Q: The target is the stress-response A/B barrel domain-containing protein, with this sequence: MIKHIVFFKLKDRAPEKVQETVAVLRNMEGKIPQLLSIEVGADIIRSERSFDIALVTVVASLDDLQAYQVHPEHKKVIAHINEVKEVSYAVDYEI

The starting nanobody, numbered sequentially along its chain, is: QVQLQESGGGLVQAGGSLRLSCAASAANLPFYRMGWYRQAPGKERAAAAAAYENQVVTAADSVKGRFTISRDNAKNTVYLQMNSLKPEDTAVYYCAAILSPSLSEVYWGQGTQVTVSS

In silico complex, binder last:
């Protein structure tokens, strides 16, 4: 299984904007067969090194990771994220 | 300790049908997600279909319209109705269950072989 983790920092970091983006990410839940699990969290520390949002997902394989990334529901989410994010970073590892 | 038991696999001609069942060892345990995965020869394990506790279902594009997943929460059992089977559906089919979306732990069955001959 693959754990896919993405951190986002938003252009507008107001708590309401962060929560709007969290809701957009959570909207993938139940819609993507390759997505074994999804967890979305807003950062609570808000330090200089903090990002705003963590997306933590699990898929069964690299093939399922690819299928998730091109899924229409994921594409809708990415279109929104690209409008609001300042930067994102990702880590992928086997579990 | 959760155990998953698949049944219903076998040999079938192309265009035929099979019904798979997967029962969890603990009845009434509220699994967040129960689903079916398949592993074809030389391929990685890939999602086929999933059913959530609230009865929302999803299916991979490769099986949409042919495979129907359903779930009986009282029995902690998930079913996969496979119609219009093709040789490319030949695989070991695994049941998978998740208790909570915040946990990374996935429970897997031992698998059941489905073979579709042309």

A: Every structure and every effect on binding described here comes from computation, not experiment.

Q: The first candidate has glutamine in place of Arg33 in the binder's CDR1. The arginine hydrogen-bonds to the backbone of the target's Pro33 and rests against its Leu36. If this variant were made, would it lose grip on the target?

A: Yes, its predicted grip loosens greatly, and the model cannot place it reliably. Glutamine can donate hydrogen bonds, but it is shorter and uncharged, so it may not reach the backbone while also covering the leucine.

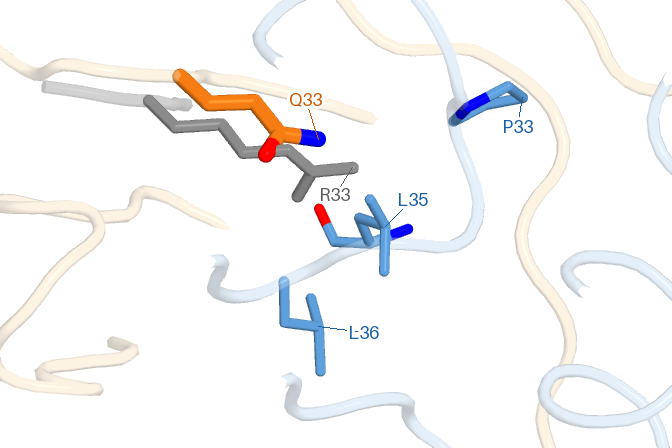
Glutamine in place of Arg33 near the target's Pro33, Leu35 and Leu36, with the old side chain gray, the new one orange and the target blue. In every panel, a dashed line is a polar contact in that particular model; a bond that most other predictions lack is treated as absent in the text.

Q: Next is methionine in place of Pro101 in CDR3, which only grazes the target's Ser37 and Ile38. Does the binder hold on any differently?

A: Yes, it is predicted to lose much of its hold, with no dependable binding arrangement. So little direct contact hardly explains that. Proline restricts the backbone and may keep the loop in shape.

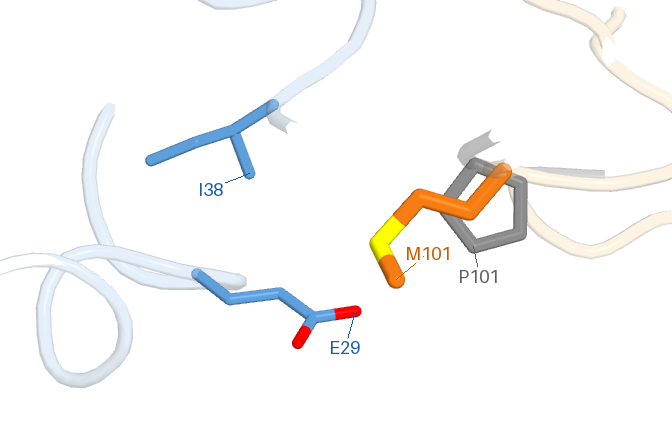
Methionine in place of Pro101, with the target's Glu29 and Ile38.

Q: Tyr52 in CDR2 lies against the target's Gly30. What does phenylalanine in place of Tyr52 do to affinity?

A: It reduces predicted affinity, and the binder's position becomes uncertain. Only the hydroxyl is removed, which suggests that the ring's polar tip matters, though no hydrogen bond to the target accounts for it. The starting design remains the template for further changes.

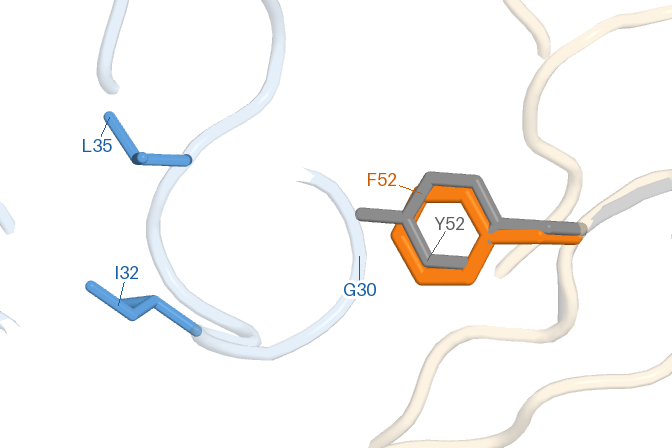
Phenylalanine in place of Tyr52, with the target's Gly30, Ile32 and Leu35.

Q: This candidate has threonine in place of Val57 in CDR2 and arginine in place of Ser102 in CDR3. The old residues just brush the target's Gly30 and Glu39, respectively. Tell me whether it gains or loses affinity.

A: It gains predicted affinity, and both changes enter the template. Thr57 still only brushes Gly30, while Arg102 comes near the target's Arg26, a like charge. These contacts don't explain the gain, and neither change can take the credit alone.

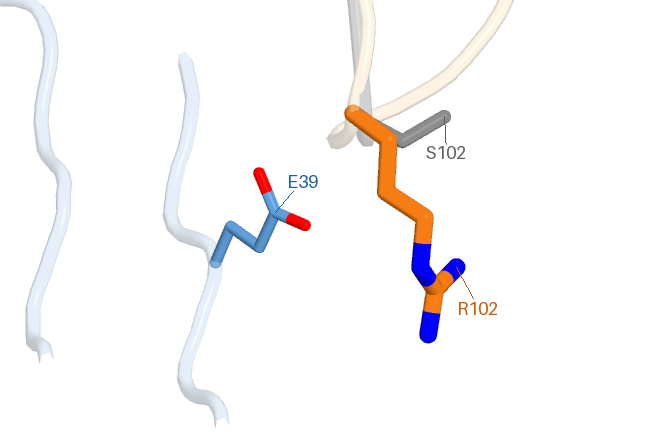
Arginine in place of Ser102, with the target's Glu39.

Q: Would arginine in place of the new Thr57, with its faint contact to the target's Gly30, damage the interface?

A: Yes, predicted binding suffers badly, and no convincing complex emerges. Valine and threonine are both compact and branch close to the backbone. A long, charged side chain may disturb the local shape they support.

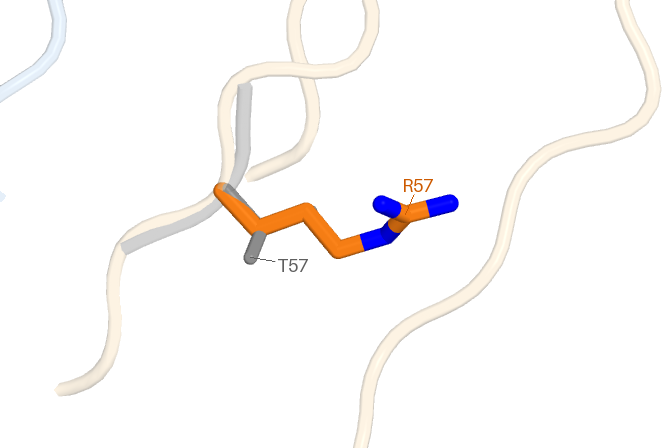
Arginine in place of Thr57, with no target residue near enough to draw.

Q: Now take serine in place of Arg33 and lysine in place of Thr57. The arginine engages the target's Pro33 and Leu36, and the threonine skims its Gly30. Would this variant lose grip?

A: Yes, its computed grip loosens sharply, leaving its placement unresolved. Serine is probably too short to do the arginine's work, and lysine again puts a long, positive side chain at 57. Either could be responsible.

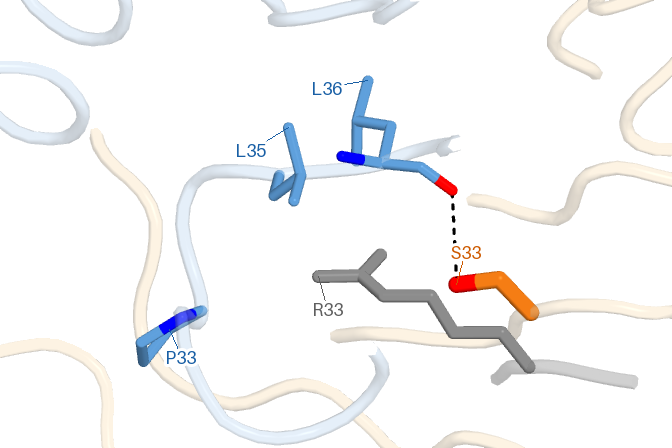
Serine in place of Arg33, with the target's Pro33, Leu35 and Leu36.

Q: In CDR3, Pro101 lightly touches the target's Glu29, Ser37 and Ile38, and Leu103 grazes its Ser37. With isoleucine in place of Pro101 and aspartate in place of Leu103, does the binder hold on differently?

A: Yes, its predicted hold is far weaker, and the model finds no trustworthy fit. Losing the proline may again relax the loop, though the added negative charge could also contribute.

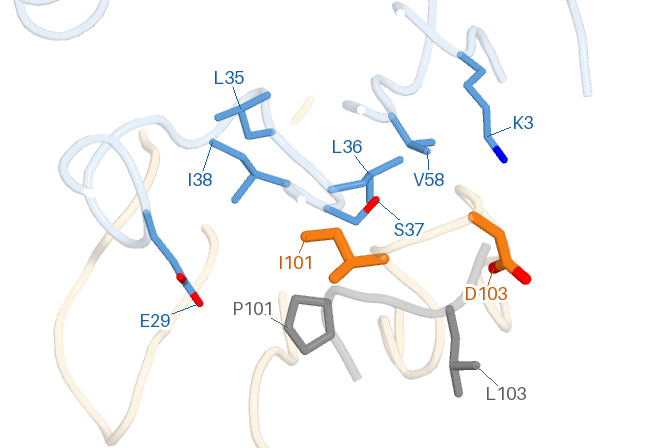
Isoleucine in place of Pro101 and aspartate in place of Leu103, overlaid on the template's pose near the target's Glu29, Leu36, Ser37 and Ile38.

Q: Thr58 in the binder's CDR2 hydrogen-bonds to the backbone of the target's Lys31 and sits against its Pro33. What does phenylalanine in place of Thr58 do to affinity?

A: It reduces predicted affinity steeply, with no reliable docking position. The ring cannot make that hydrogen bond and is probably too bulky so close to the target's loop.

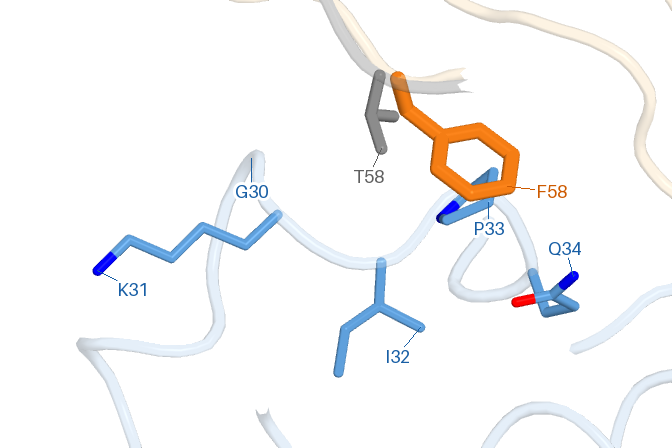
Phenylalanine in place of Thr58, overlaid on the template's pose beside the target's Gly30 through Gln34.

Q: Leu103 in CDR3 makes only glancing contact with the target's Ser37. Tell me whether glutamine in place of Leu103 gains or loses affinity.

A: Neither; predicted affinity is about the same, so the template keeps leucine. Glutamine grazes Ser37 too, suggesting that this peripheral position doesn't need a hydrophobic side chain.

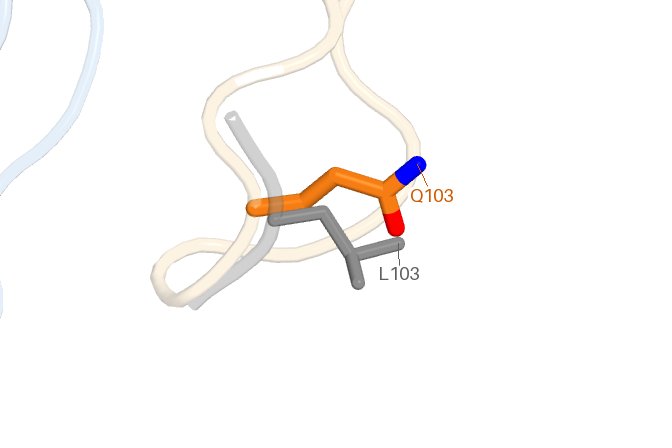
Glutamine in place of Leu103, with no target residue within drawing range.

Q: Would asparagine in place of Thr58 damage the interface, given the threonine's contacts with the target's Lys31 backbone and Pro33?

A: No, predicted binding holds about level, and threonine stays. Asparagine still rests on Pro33 and bonds to the backbone of the target's Gly30 instead. The binder's Arg102 also no longer sits near the target's Arg26. A small polar side chain seems to suit position 58, whichever backbone group it meets.

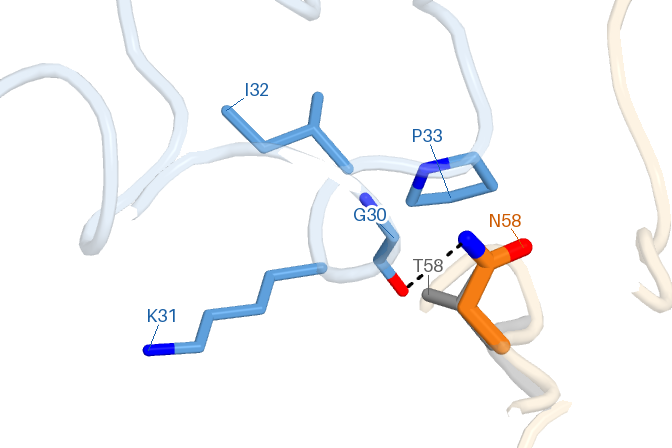
Asparagine in place of Thr58, with the target's Gly30, Lys31, Ile32 and Pro33.

Q: Tyr32 in CDR1 both hydrogen-bonds to the target's Glu29 and lies against it. With histidine in place of Tyr32, would the binder lose grip?

A: No, its predicted grip tightens greatly, and His32 joins the template. Histidine keeps the hydrogen bond, while the binder's Tyr52 takes over the packing against Glu29. Elsewhere, Thr58 loses its bond to the target's Lys31, and Arg102 is no longer close to the target's Arg26. The smaller ring may let both CDR1 and CDR2 settle around the glutamate.

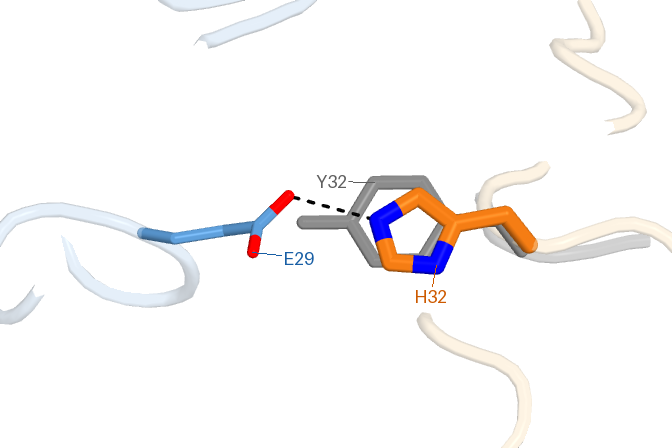
Histidine in place of Tyr32, with the target's Glu29.

Q: Val106 in CDR3 contacts the target's Met1 and Leu36. If we swap in phenylalanine in place of Val106, does the binder hold on any differently?

A: Yes, it is predicted to hold on better, and the change is carried forward. The ring keeps Met1 and trades Leu36 for the target's Ser37 and Val58. It probably covers more of this largely hydrophobic strand surface than valine can.

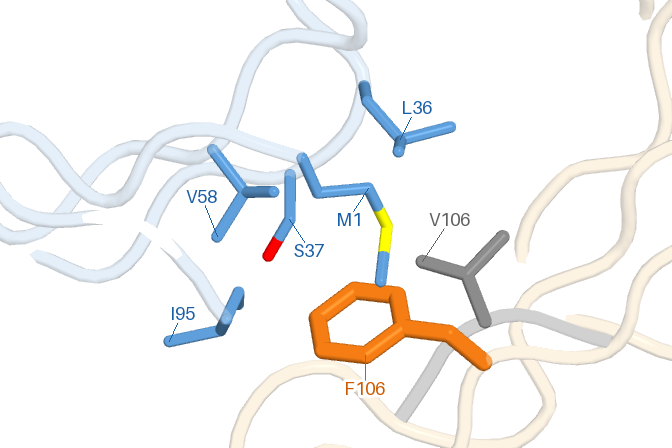
Phenylalanine in place of Val106, with the target's Met1, Leu36, Ser37, Val58 and Ile95.

Q: Tyr52 now rests on the target's Glu29 and Gly30, and Ile98 in CDR3 on its Leu36 and Ser37. What do glutamate in place of Tyr52 and valine in place of Ile98 do to affinity?

A: They reduce predicted affinity drastically, and the model settles on no clear complex. Glutamate would put a negative charge beside Glu29, and valine offers Leu36 less surface. Their effects can't be separated.

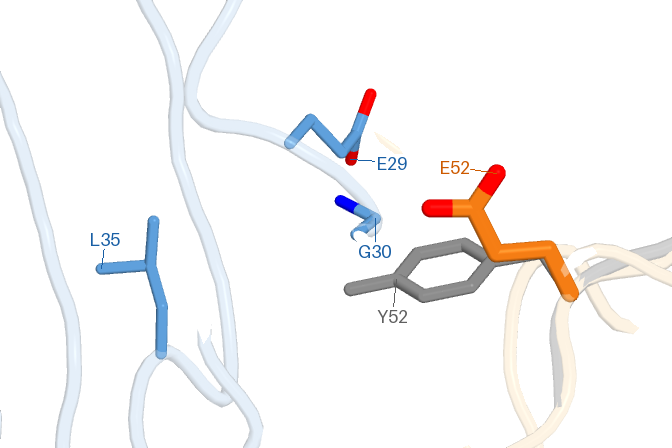
Glutamate in place of Tyr52, overlaid on the template's pose with the target's Glu29, Gly30 and Leu35.

Q: Consider alanine in place of Ile98 and leucine in place of Phe106. The isoleucine covers the target's Leu36 and Ser37, and the phenylalanine its Met1, Ser37 and Val58. Does this candidate gain or lose affinity?

A: It loses a great deal of predicted affinity. Ala98 makes no consistent contact, and Leu106 reaches Met1 and Leu36. The binder's Arg33, Leu103 and Trp108 pick up contacts with the target's Leu35 backbone, Val58 and Leu36, respectively, but these don't compensate. Shrinking both side chains probably leaves the hydrophobic patch underfilled.

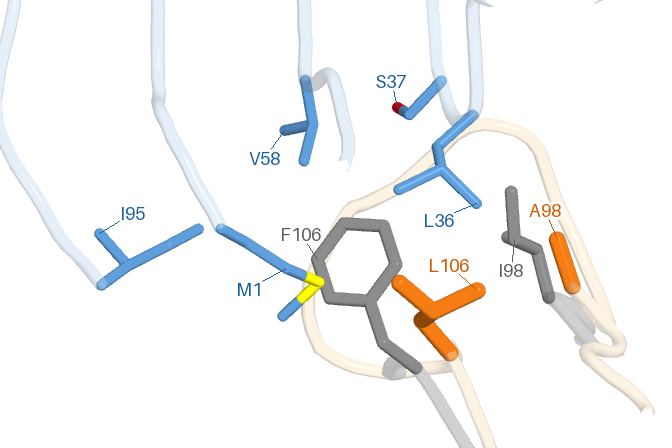
Leucine in place of Phe106 and alanine in place of Ile98, with the target's Met1, Leu36, Ser37 and Val58.

Q: In CDR2, Tyr52 touches the target's Glu29 and Gly30, and Val56 also meets Gly30. Would phenylalanine in place of Tyr52 with leucine in place of Val56 damage the interface?

A: Yes, predicted binding suffers heavily. Phe52 keeps Gly30 but loses Glu29, and Leu56 has no lasting contact, although the binder's Arg33 gains a bond to the target's Leu35 backbone. Phenylalanine alone was unfavorable earlier, so the missing hydroxyl probably contributes; the leucine's share is unknown.

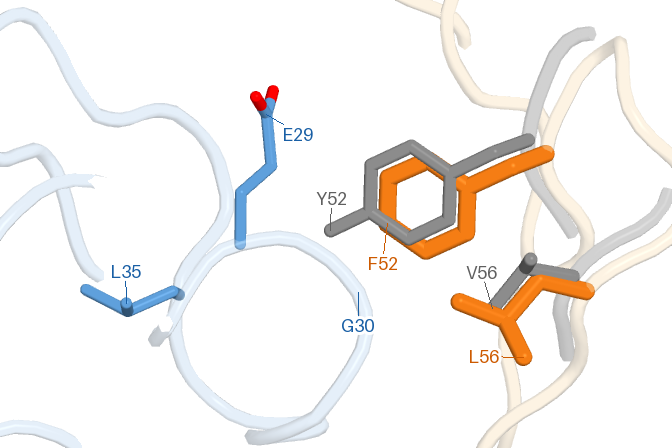
Phenylalanine in place of Tyr52 and leucine in place of Val56, with the target's Glu29, Gly30 and Leu35.

Q: Here is tyrosine in place of Arg33 with serine in place of Arg102. Arg33 engages the target's Pro33 backbone and Leu36, while Arg102 just skims its Glu39. Would this variant lose grip?

A: Yes, its predicted grip is far looser, with no credible placement. A stiff ring may be unable to mimic the flexible reach of Arg33, which fits the other replacements there. The return to serine at 102 could also cost something.

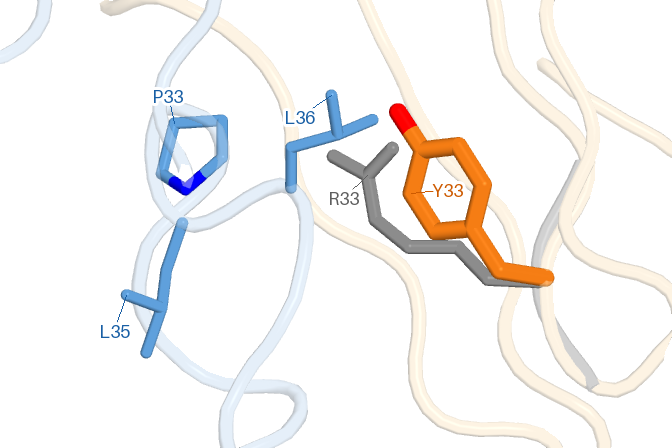
Tyrosine in place of Arg33, overlaid on the template's pose with the target's Pro33, Leu35 and Leu36.

Q: With glutamate in place of Arg102, at that same light contact with the target's Glu39, does the binder hold on differently?

A: Yes, it is predicted to lose most of its hold, and its position is uncertain. Repulsion from Glu39 is a plausible cause, since charges interact without close contact.

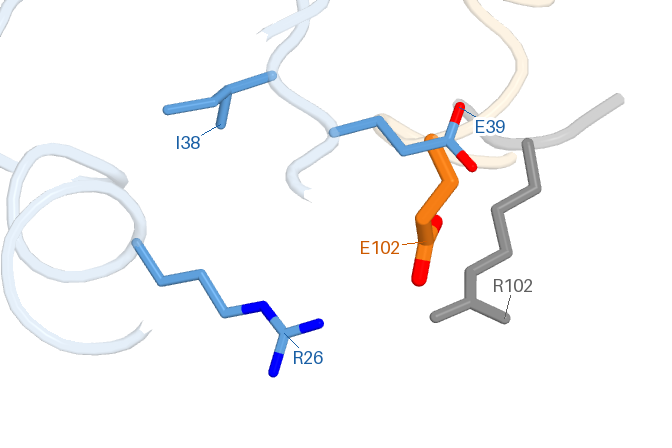
Glutamate in place of Arg102, with the target's Arg26, Ile38 and Glu39.

Q: Which design comes out best overall?

A: The one carrying His32, Thr57, Arg102 and Phe106. It has a confidently modelled interface and is predicted to bind far better than the start. Its sequence is: QVQLQESGGGLVQAGGSLRLSCAASAANLPFHRMGWYRQAPGKERAAAAAAYENQVTTAADSVKGRFTISRDNAKNTVYLQMNSLKPEDTAVYYCAAILSPRLSEFYWGQGTQVTVSS

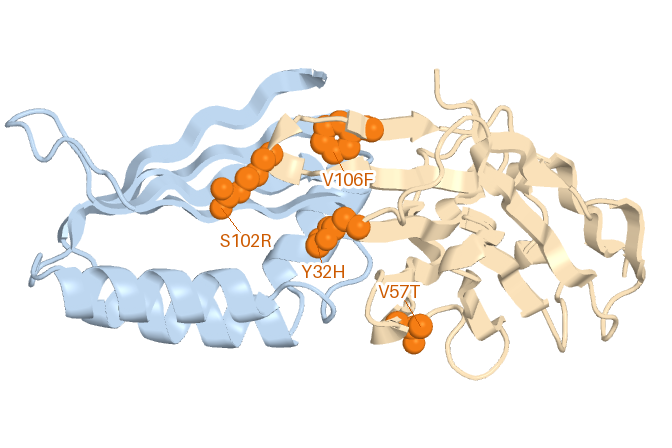
The whole final complex, with the target pale blue, the binder pale orange and the side chains that differ from the start as orange spheres.

Q: What does this target want from a binder?

A: Along the target's loop from Glu29 to Pro33, the predictions favor hydrogen bonding and close fit: histidine at binder position 32, arginine at 33, tyrosine at 52 and a small polar residue at 58. Over the target's Met1, Leu36, Ser37 and Val58, they favor substantial hydrophobic side chains, with phenylalanine at 106 and, less certainly, isoleucine at 98.

The binder's Val56 adds contact with the target's Gly30. Its framework residues Tyr37, Glu44, Arg45, Ala47 and Trp108 also carry the interface, including contacts with the target's Ala60, Ser61, Asp63 and Asp64, but their preferences are untested. Binder position 103 tolerates glutamine.

The predictions argue against replacing the binder's Arg33 or Pro101, removing the Tyr52 hydroxyl, and shrinking 98 and 106 together. They also disfavor a long, positive side chain at 57, a bulky ring at 58, and negative charge at 102 or, probably, 52, both of which sit near target glutamates.